# Side-chain changes in a minibinder against an aminotransferase-domain protein

The target is an aminotransferase class I/classII large domain-containing protein from Alphaproteobacteria.

Target sequence: MGLLAVVTIQDALAEFILSGAYLAHVRRMTRLYKGRRDRMLQALESEAGGRLTNDVPAGGMQLLARCRALSNDHQLSALLLDAGVVARPLSSLFFHKSKEQGLFLGFAAWNEKEIDRAARILGRIVS

Starting binder sequence: GLADEIEQLLEKIRQFREEGEYELALLAVHFARLRAEQSDVPRRKRQIVISQLVFAANRPQQVTGGPVTRESVDFMISVFEQVLRELRS

Structure prediction before any mutation:
């Protein structure tokens, strides 16, 4: 079952990529969310400036915000949640949580008011 | 290197699947893509790996805002296994 499912998934992935439909879809979604990405980056630059390092993969729907002084991203995640901003801690992705700290900001799901609010709150927290 | 990072993230994705933490699995895919973009893997191989990770993260259901399902995570795992084979070839 697992080996057969793996082969079937690999065949479907290869067919989708080779057909060009995958790339066309990716290009459409990239354009659709580019405005929200640009707004999120501008808002974070305005509210936090150089206090954050902000990384977005090309065409990505998540932004990884990091700060050199950040030592407890679970605590920051909880503070943001109390303020109505859902941001997930980077350290959840590692078996050893103390080494890499940051917050995933899911800007693609946010309207412009939510983006601006998240940036203001995060800027105050890391100031 | 990148292969070791991908392997560790794959193990976390398997754990997330069993815990029902499907959204965390998707975040691991996004992080893997970022690390691949920042890696020193040769450009041709890097582009192949990034394309596979983008596909895993942006399937039509997930791009349209539907929930991340266990089946979505099964697919992510298959993609990560293929990415590891690519990186180690």
């Amino acid at each position: 079952m697992g080996l057969l499912a793996v082969v079937t998934i690999q065949d479907a992935l290869a067919e989708f990529i080779l057909s060009g439909a995958y790339l066309a879809h990716v290009r459409r979604m990239t354009r659709l969310y580019k405005g929200r990405r640009d707004r999120m980056l501008q808002a974070l630059e305005s509210e936090a400036g150089g206090r954050l390092t902000n990384d977005v993969p090309a065409g990505g729907m998540q932004l990884l915000a990091r700060c050199r002084a950040l030592s407890n991203d679970h605590q920051l995640s909880a503070l943001l949640l109390d303020a109505g901003v859902v941001a997930r801690p980077l350290s959840s992705l590692f078996f050893h949580k103390s080494k890499e700290q940051g917050l995933f900001l899911g800007f693609a799901a946010w309207n412009e008011k939510e983006i601006d609010r998240a940036a203001r709150i995060l800027g105050r927290i890391v100031s | 290197g990148l292969a070791d990072e991908i392997e560790q993230l794959l193990e976390k994705i398997r754990q997330f699947r069993e815990e029902g933490e499907y959204e965390l699995a998707l975040l691991a895919v996004h992080f893997a893509r970022l690390r691949a973009e920042q890696s020193d893997v040769p450009r041709r191989k890097r582009q192949i790996v990034i394309s596979q990770l983008v596909f895993a993260a942006n399937r039509p259901q997930q791009v349209t805002g539907g929930p991340v399902t266990r089946e979505s995570v099964d697919f992510m795992i298959s993609v990560f296994e293929q990415v590891l084979r690519e990186l180690r070839s």

All structures and outcomes described here are computed, and none has been measured.

## Binder helices 1 and 2

What happens with Q15M/F16H in the starting binder's first helix?

Result: The design ranks far lower, so the starting sequence remains the incumbent, the best so far. Binder F16 lies against target L93, while binder Q15 only grazes target F95. The variant cannot be placed reliably. A polar histidine may suit the leucine poorly, but the two changes cannot be separated.

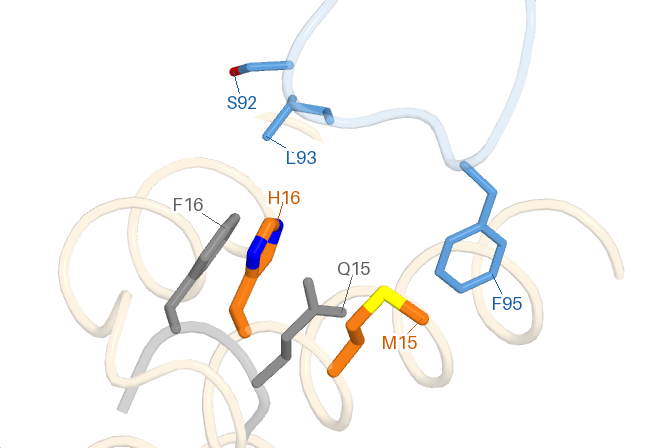
F16H and Q15M beside target S92, L93 and F95, with old side chains gray, new ones orange and target residues blue. Each close-up shows one of several predicted models, with close polar atoms joined by dashes; only those that persist from model to model count as bonds in the text.

How does H30S/L34H in helix 2 fare?

Result: It is a poorer predicted binder and is dropped. Serine gives up the contact between binder H30 and target Q62. The histidine replacing L34 still meets target D55 and adds P57, but the binder shifts position. Serine may be too short to hold this part of the helix in place.

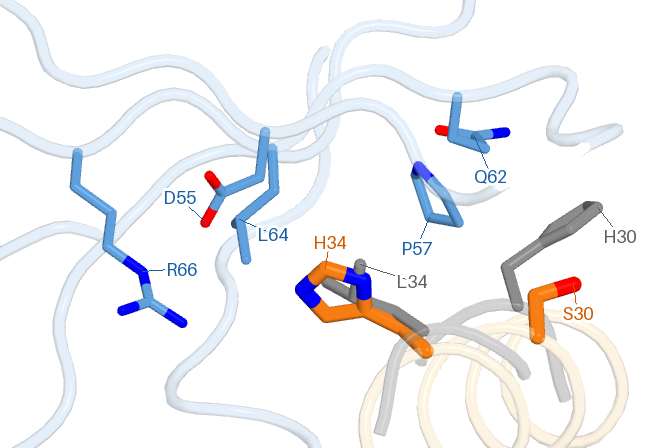
L34H and H30S with target D55, P57, Q62, L64 and R66.

What does L9I/R33A do across helices 1 and 2?

Result: The rank is essentially unchanged, and the incumbent stays. Binder position 9 loses a faint contact with target L93. Position 33 loses its packing against target P57 and its hydrogen bond to the A58 backbone, while binder L34 picks up P57. The arginine therefore appears dispensable.

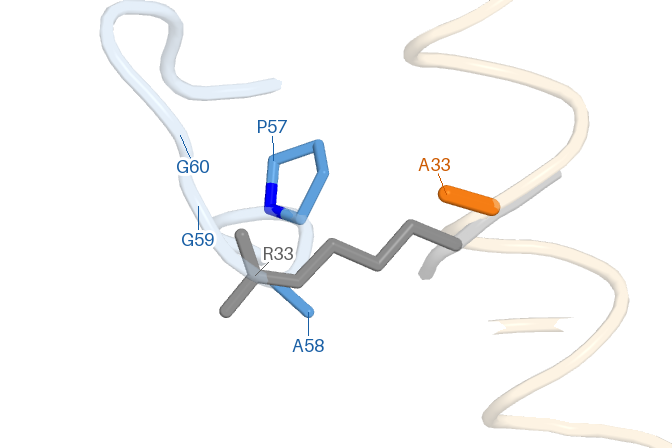
R33A beside target P57, A58, G59 and G60.

What about K12W/A28Y/F55M, in helices 1, 2 and 3?

Result: The predicted effect is strongly negative, and nothing is kept. Binder K12 originally rests on target L93, F94 and F95, and binder A28 just reaches L93. Binder F55 has no consistent partner. No dependable arrangement emerges for the variant. Two added aromatics might crowd the patch around target L93, though no single change can be blamed.

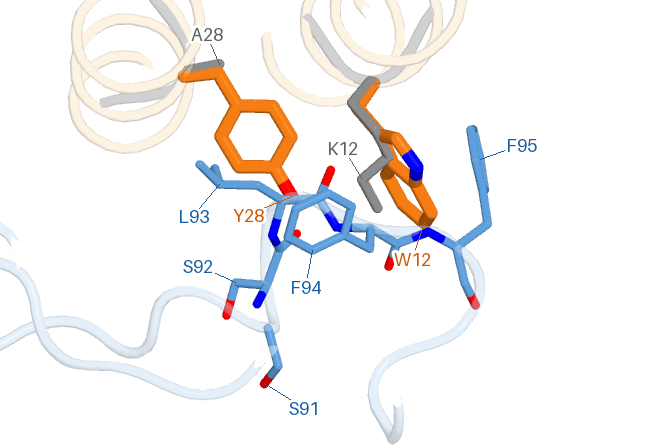
K12W and A28Y, laid onto the incumbent's pose, with target S91, S92, L93, F94 and F95.

## The target's 56–62 loop and surrounding surfaces

How does helix 3 respond to Q52L/N58Q?

Result: This design is a better predicted binder and becomes the incumbent. Binder Q52 has no lasting contact, whereas leucine there finds target L13. At binder position 58, asparagine only brushes target G59 and M61, and glutamine settles against H25. The nonpolar leucine pairing, the longer amide or both could account for the gain.

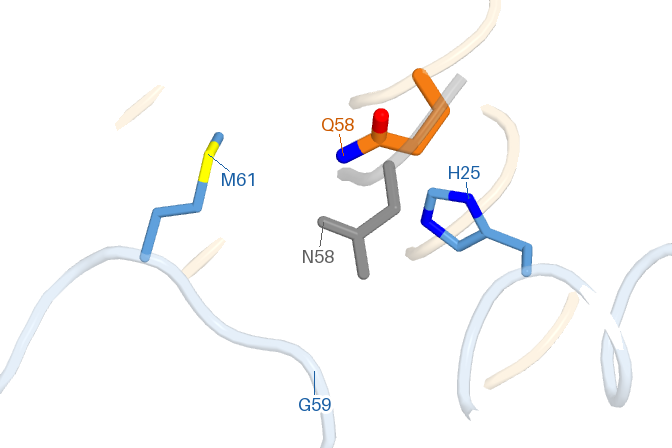
N58Q with target H25, G59 and M61.

What follows from R33I alone in helix 2?

Result: The design ranks far higher, and I33 is carried forward. Isoleucine gives up arginine's hydrogen bond to the target A58 backbone and packs against both P57 and A58. Binder E37 gains a bond to that backbone, and binder V54 also meets A58. Since alanine brings no gain in L9I/R33A, the benefit probably comes from nonpolar bulk that fits the loop, more than from removing a charge.

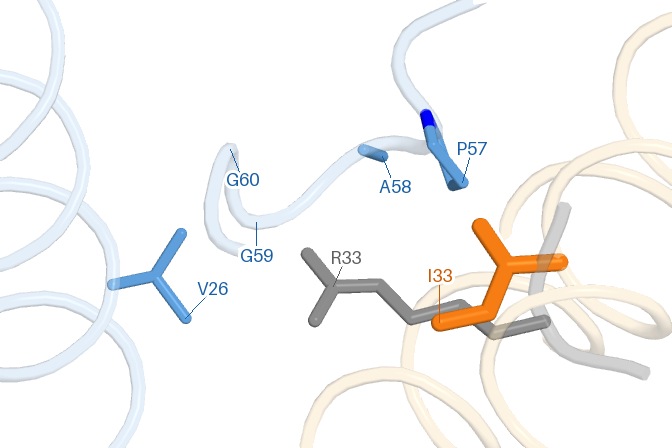
R33I with target V26, P57, A58, G59 and G60.

What is the effect of L9F in helix 1?

Result: The predicted effect is negative, so leucine stays. Its light touch on target L93 disappears, as does the hydrogen bond from binder K12 to the target S92 backbone. L9I/R33A loses the same light touch without a net penalty, which suggests that the larger ring does its harm by disturbing its neighbours.

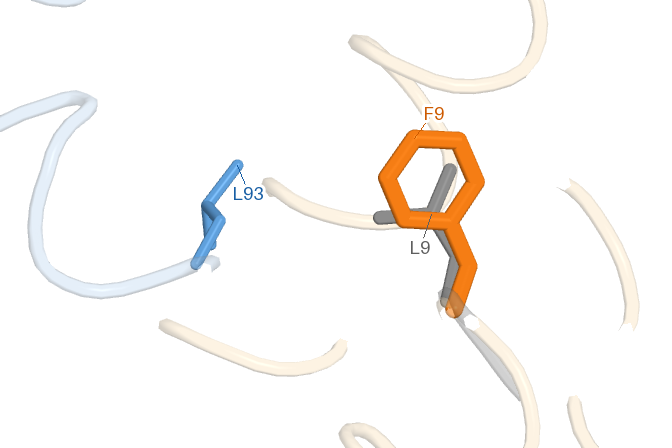
L9F and target L93.

Where does F31M/L34R/Q58L, in helices 2 and 3, rank?

Result: It ranks far lower and is discarded. In the incumbent, binder F31 sits among target L64, L90, L93, F94 and F104, binder L34 meets target D55 and P57, and binder Q58 makes only glancing contacts. The variant's placement is too uncertain to interpret. Removing the ring from that hydrophobic cluster is a plausible cost, as is adding a charge next to it.

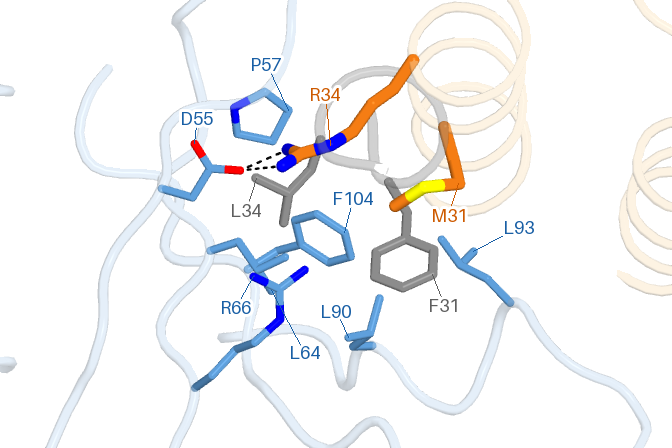
F31M and L34R with target D55, P57, L64, L90, L93 and F104.

What does S78N do in helix 4?

Result: The predicted effect is about neutral, and serine is retained. Neither side chain holds a contact with the target, so this exchange of small polar residues has little to act on.

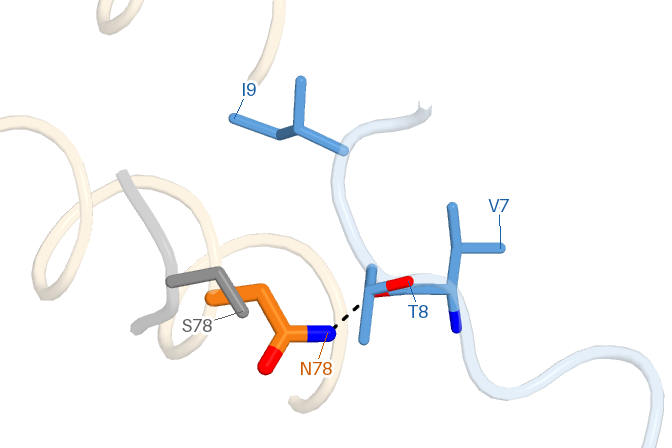
S78N with target V7, T8 and I9.

How does E11Y/E37V/Q58Y, spanning helices 1 to 3, compare?

Result: It is a much poorer predicted binder and is set aside. Binder position 11 keeps target F95, but valine loses E37's packing and backbone hydrogen bond at target A58. Binder Y58 bonds to the target G59 backbone and leans on M61, and binder F55 gains target A12. Meanwhile, binder L24, H30 and I33 lose target S92, Q62 and P57, respectively. The new contacts seem too small a return for loosening helix 2.

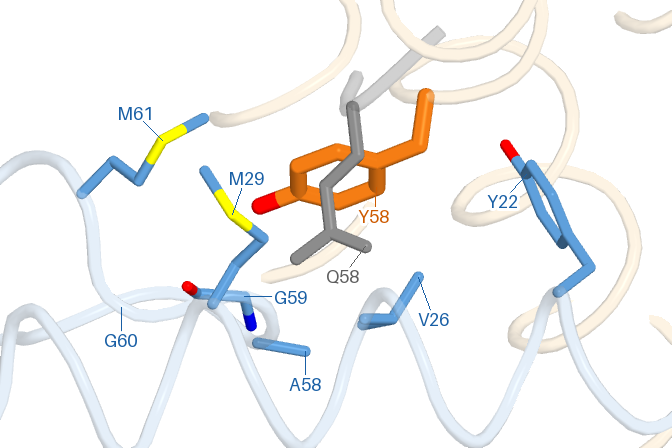
Q58Y with target Y22, V26, M29, G59 and M61.

## Binder helix 3 and its neighbours

What comes of S51G/Q62R in helix 3?

Result: The design ranks about level with the incumbent, which stays. Binder S51 rests against target Y22, while glycine only skims I17 and Y22. Binder position 62 is at the edge of target H25 with either side chain. Neither position seems to contribute much in this arrangement.

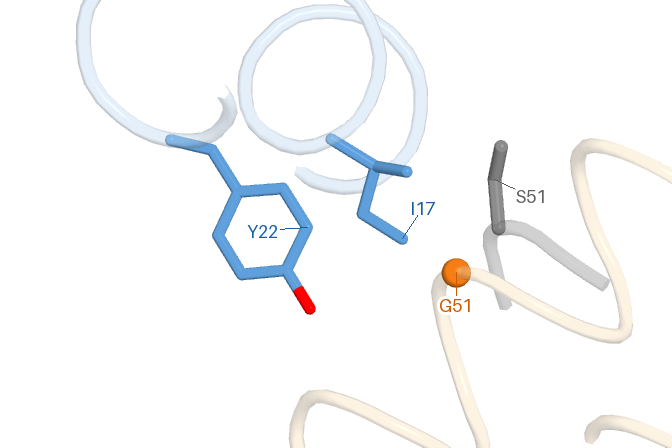
S51G with target I17 and Y22.

And L27A/S51D/V54S, in helices 2 and 3?

Result: The predicted effect is positive, and all three changes enter the incumbent. Binder A27 keeps target F104 but releases Q62 and R88, which binder L26 and E23 take up. Binder D51 adds target L23 to Y22. Binder S54 keeps target V26, meets G59 and hydrogen-bonds to the A58 backbone, which valine's side chain cannot do. Binder A28 also gains target L93, while binder F55 loses target L13. Smaller side chains at 27 and 54 may let the helices seat more closely, but the credit belongs to the set.

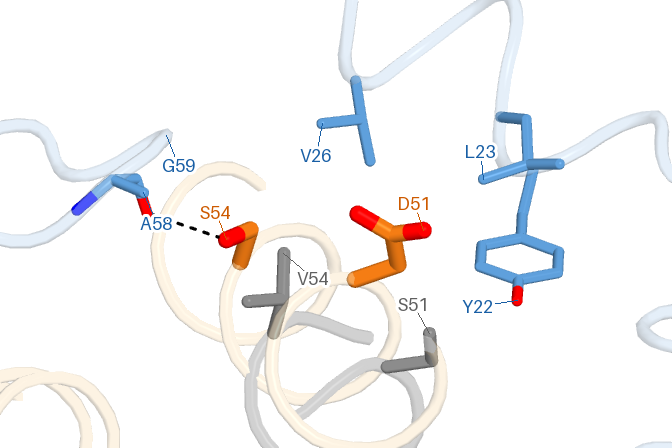
V54S and S51D with target Y22, L23, V26, A58 and G59.

What happens with I50Y in helix 3?

Result: This design ranks far lower, and isoleucine remains. Tyrosine turns a marginal contact with target A58 into full packing, and binder F55 regains target L13. However, binder L26, D51 and L52 lose target Q62, L23 and Y22, respectively. The ring may act as a wedge, improving one contact while displacing others.

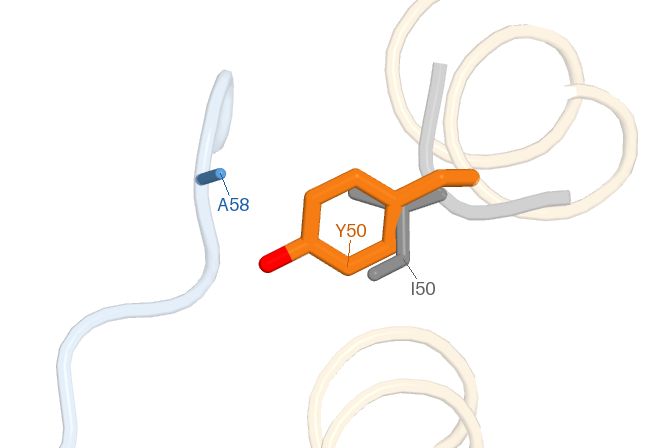
I50Y and target A58.

How does E19Q/Q58P, in helices 1 and 3, fare?

Result: The pair gives a poorer predicted binder and is not kept. Binder position 19 has no stable contact either way. By now, binder Q58 hydrogen-bonds to target T30 and the V26 and G59 backbones, and packs against V26, M29 and M61. Proline retains only the V26 and M29 packing. Binder L26 loses target Q62, and binder H30 loses target F104 and its bond to the Q62 backbone, although binder Q15 gains target F95. Proline is the likelier cause, since it lacks the side-chain amide and tends to distort helices.

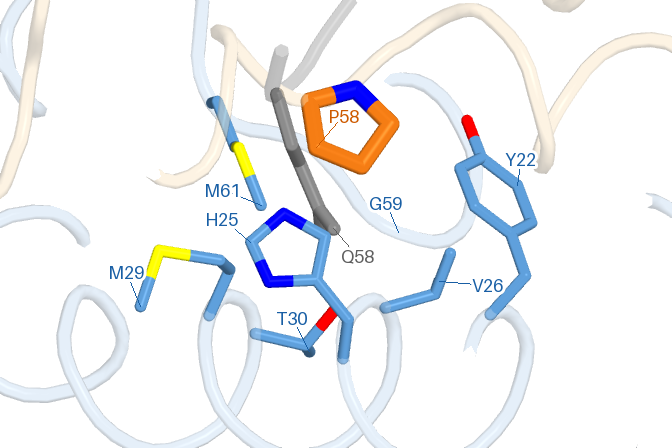
Q58P with target V26, M29, T30, G59 and M61.

## The target's N-terminal helices and interface loops

What does E11M/S78Y/R85Q do in helices 1 and 4?

Result: Predicted binding is about the same, and the incumbent holds. Binder position 11 stays on target F95, and binder Y78 packs against target L13, A14 and I17, where serine makes only fleeting contacts. In exchange, binder positions 81 and 85 lose their hydrogen bonds to target Q10, and binder Q82 leaves target I17. Gains and losses may cancel.

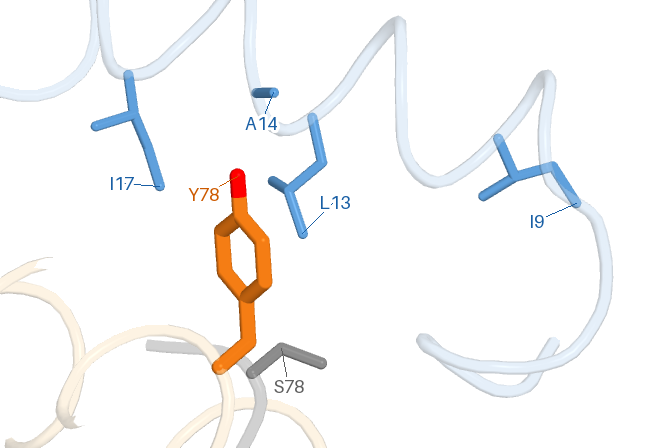
S78Y with target I9, L13, A14 and I17.

Where does L26T in helix 2 rank?

Result: It ranks alongside the incumbent and is not adopted. The shorter threonine scarcely reaches target Q62, against which leucine packs, and binder E81 loses its bond to target Q10. Neither interaction looks essential.

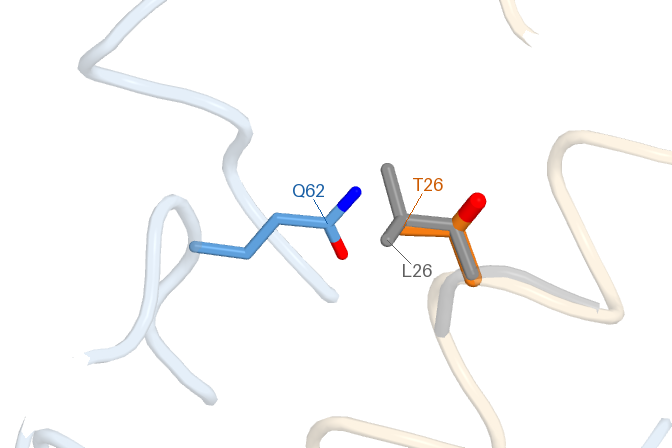
L26T and target Q62.

What is the effect of F55I in helix 3?

Result: There is no clear predicted effect, so phenylalanine stays. Its ring contacts target F16, Y22, H25 and V26, whereas isoleucine meets I17 and Y22. Binder Q61 gains target M61, and binder Q62 packs against and hydrogen-bonds to target Y22. Binder D51 and L52 lose that tyrosine, and binder L26 loses target Q62. This surface apparently accepts more than one packing arrangement.

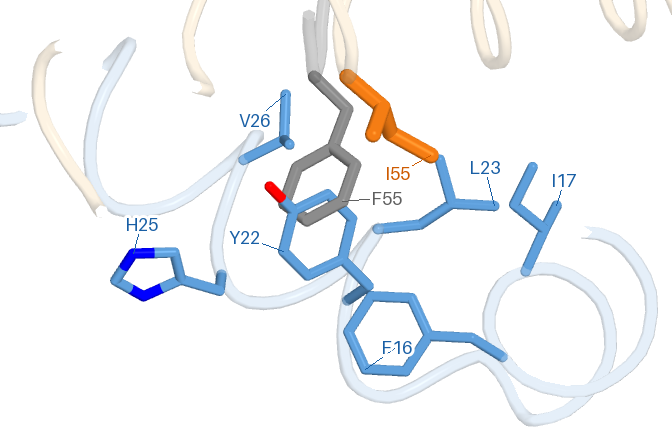
F55I with target F16, I17, Y22, H25 and V26.

How does K12R in helix 1 compare?

Result: The rank hardly moves, and lysine is retained. Arginine preserves the hydrogen bond to the target S92 backbone and the packing against L93 and F95. It loses target F94, while binder Q15 gains target F95. Both long, positively charged side chains seem able to do the job.

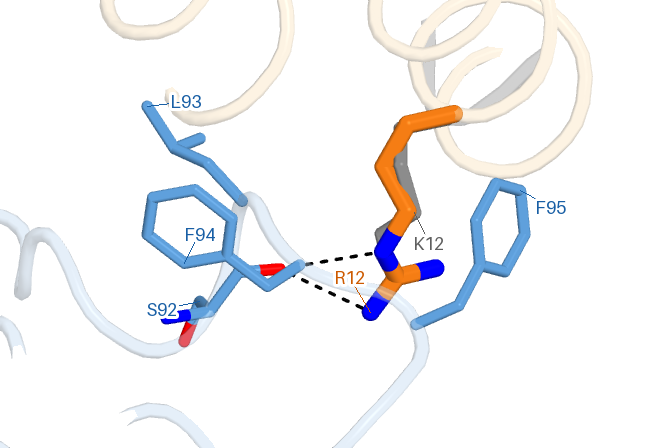
K12R with target S92, L93, F94 and F95.

What about S54E/Q58D in helix 3?

Result: The predicted effect is large and negative, and neither change is kept. Binder E54 contacts target Y22, A58 and G59 but lacks serine's bond to the A58 backbone. Binder D58 trades glutamine's whole network for a hydrogen bond to target H25. Binder E37 gains packing against target A58, but binder L26 loses target Q62, and binder H30 loses target G60 and its bond to the M61 backbone. Two nearby acids may repel each other and be costly to bury, and aspartate cannot donate hydrogen bonds as glutamine does.

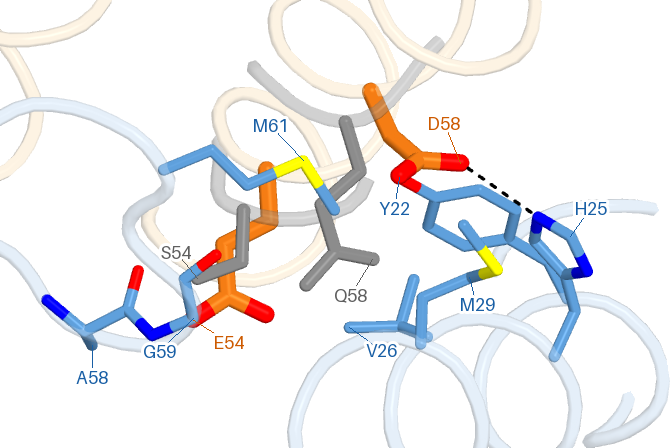
Q58D and S54E with target Y22, H25, V26, A58, G59 and M61.

## The whole interface

The best design carries L27A/R33I/S51D/Q52L/V54S/N58Q. It is a far better predicted binder than the start, and its interface is modelled with confidence.

Final binder sequence: GLADEIEQLLEKIRQFREEGEYELALAAVHFAILRAEQSDVPRRKRQIVIDLLSFAAQRPQQVTGGPVTRESVDFMISVFEQVLRELRS

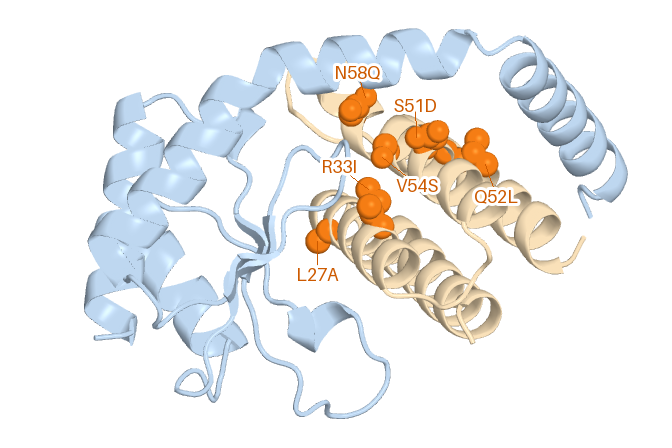
The final complex, with the target pale blue, the binder pale orange and side chains that differ from the start as orange spheres.

What does this target want from a binder?

The predictions favor nonpolar cover for the target patch formed by L64, L90, L93, F94 and F104. Binder F31 sits at its centre, and binder F16 and A28 lie against L93, though these three are only changed in combination with others. At the edge, lysine or arginine at binder position 12 supplies both packing and a backbone hydrogen bond.

Along the target's 56–62 loop, they favor a branched hydrophobic residue, isoleucine, at binder position 33, the only gain traced to a single change. Around it, polar binder residues H30, E37, S54 and Q58 bond to the loop's backbone. Binder Q58 also bridges to target V26, M29 and T30, a role that appears to suit a long, neutral amide. The favored design puts nonpolar L52 and F55 against the surface around target Y22, with binder D51 nearby and a small alanine at binder position 27.

The predictions disfavor aromatic bulk at binder positions 9 and 50. They also disfavor combinations that put large rings at 12 and 28, replace binder F16, H30, F31, L34 or E37, or exchange Q58 for leucine, tyrosine, proline or aspartate. The changes tried in helix 4 make little difference, and a new local contact is a poor bargain in these models when the neighbouring contacts come loose.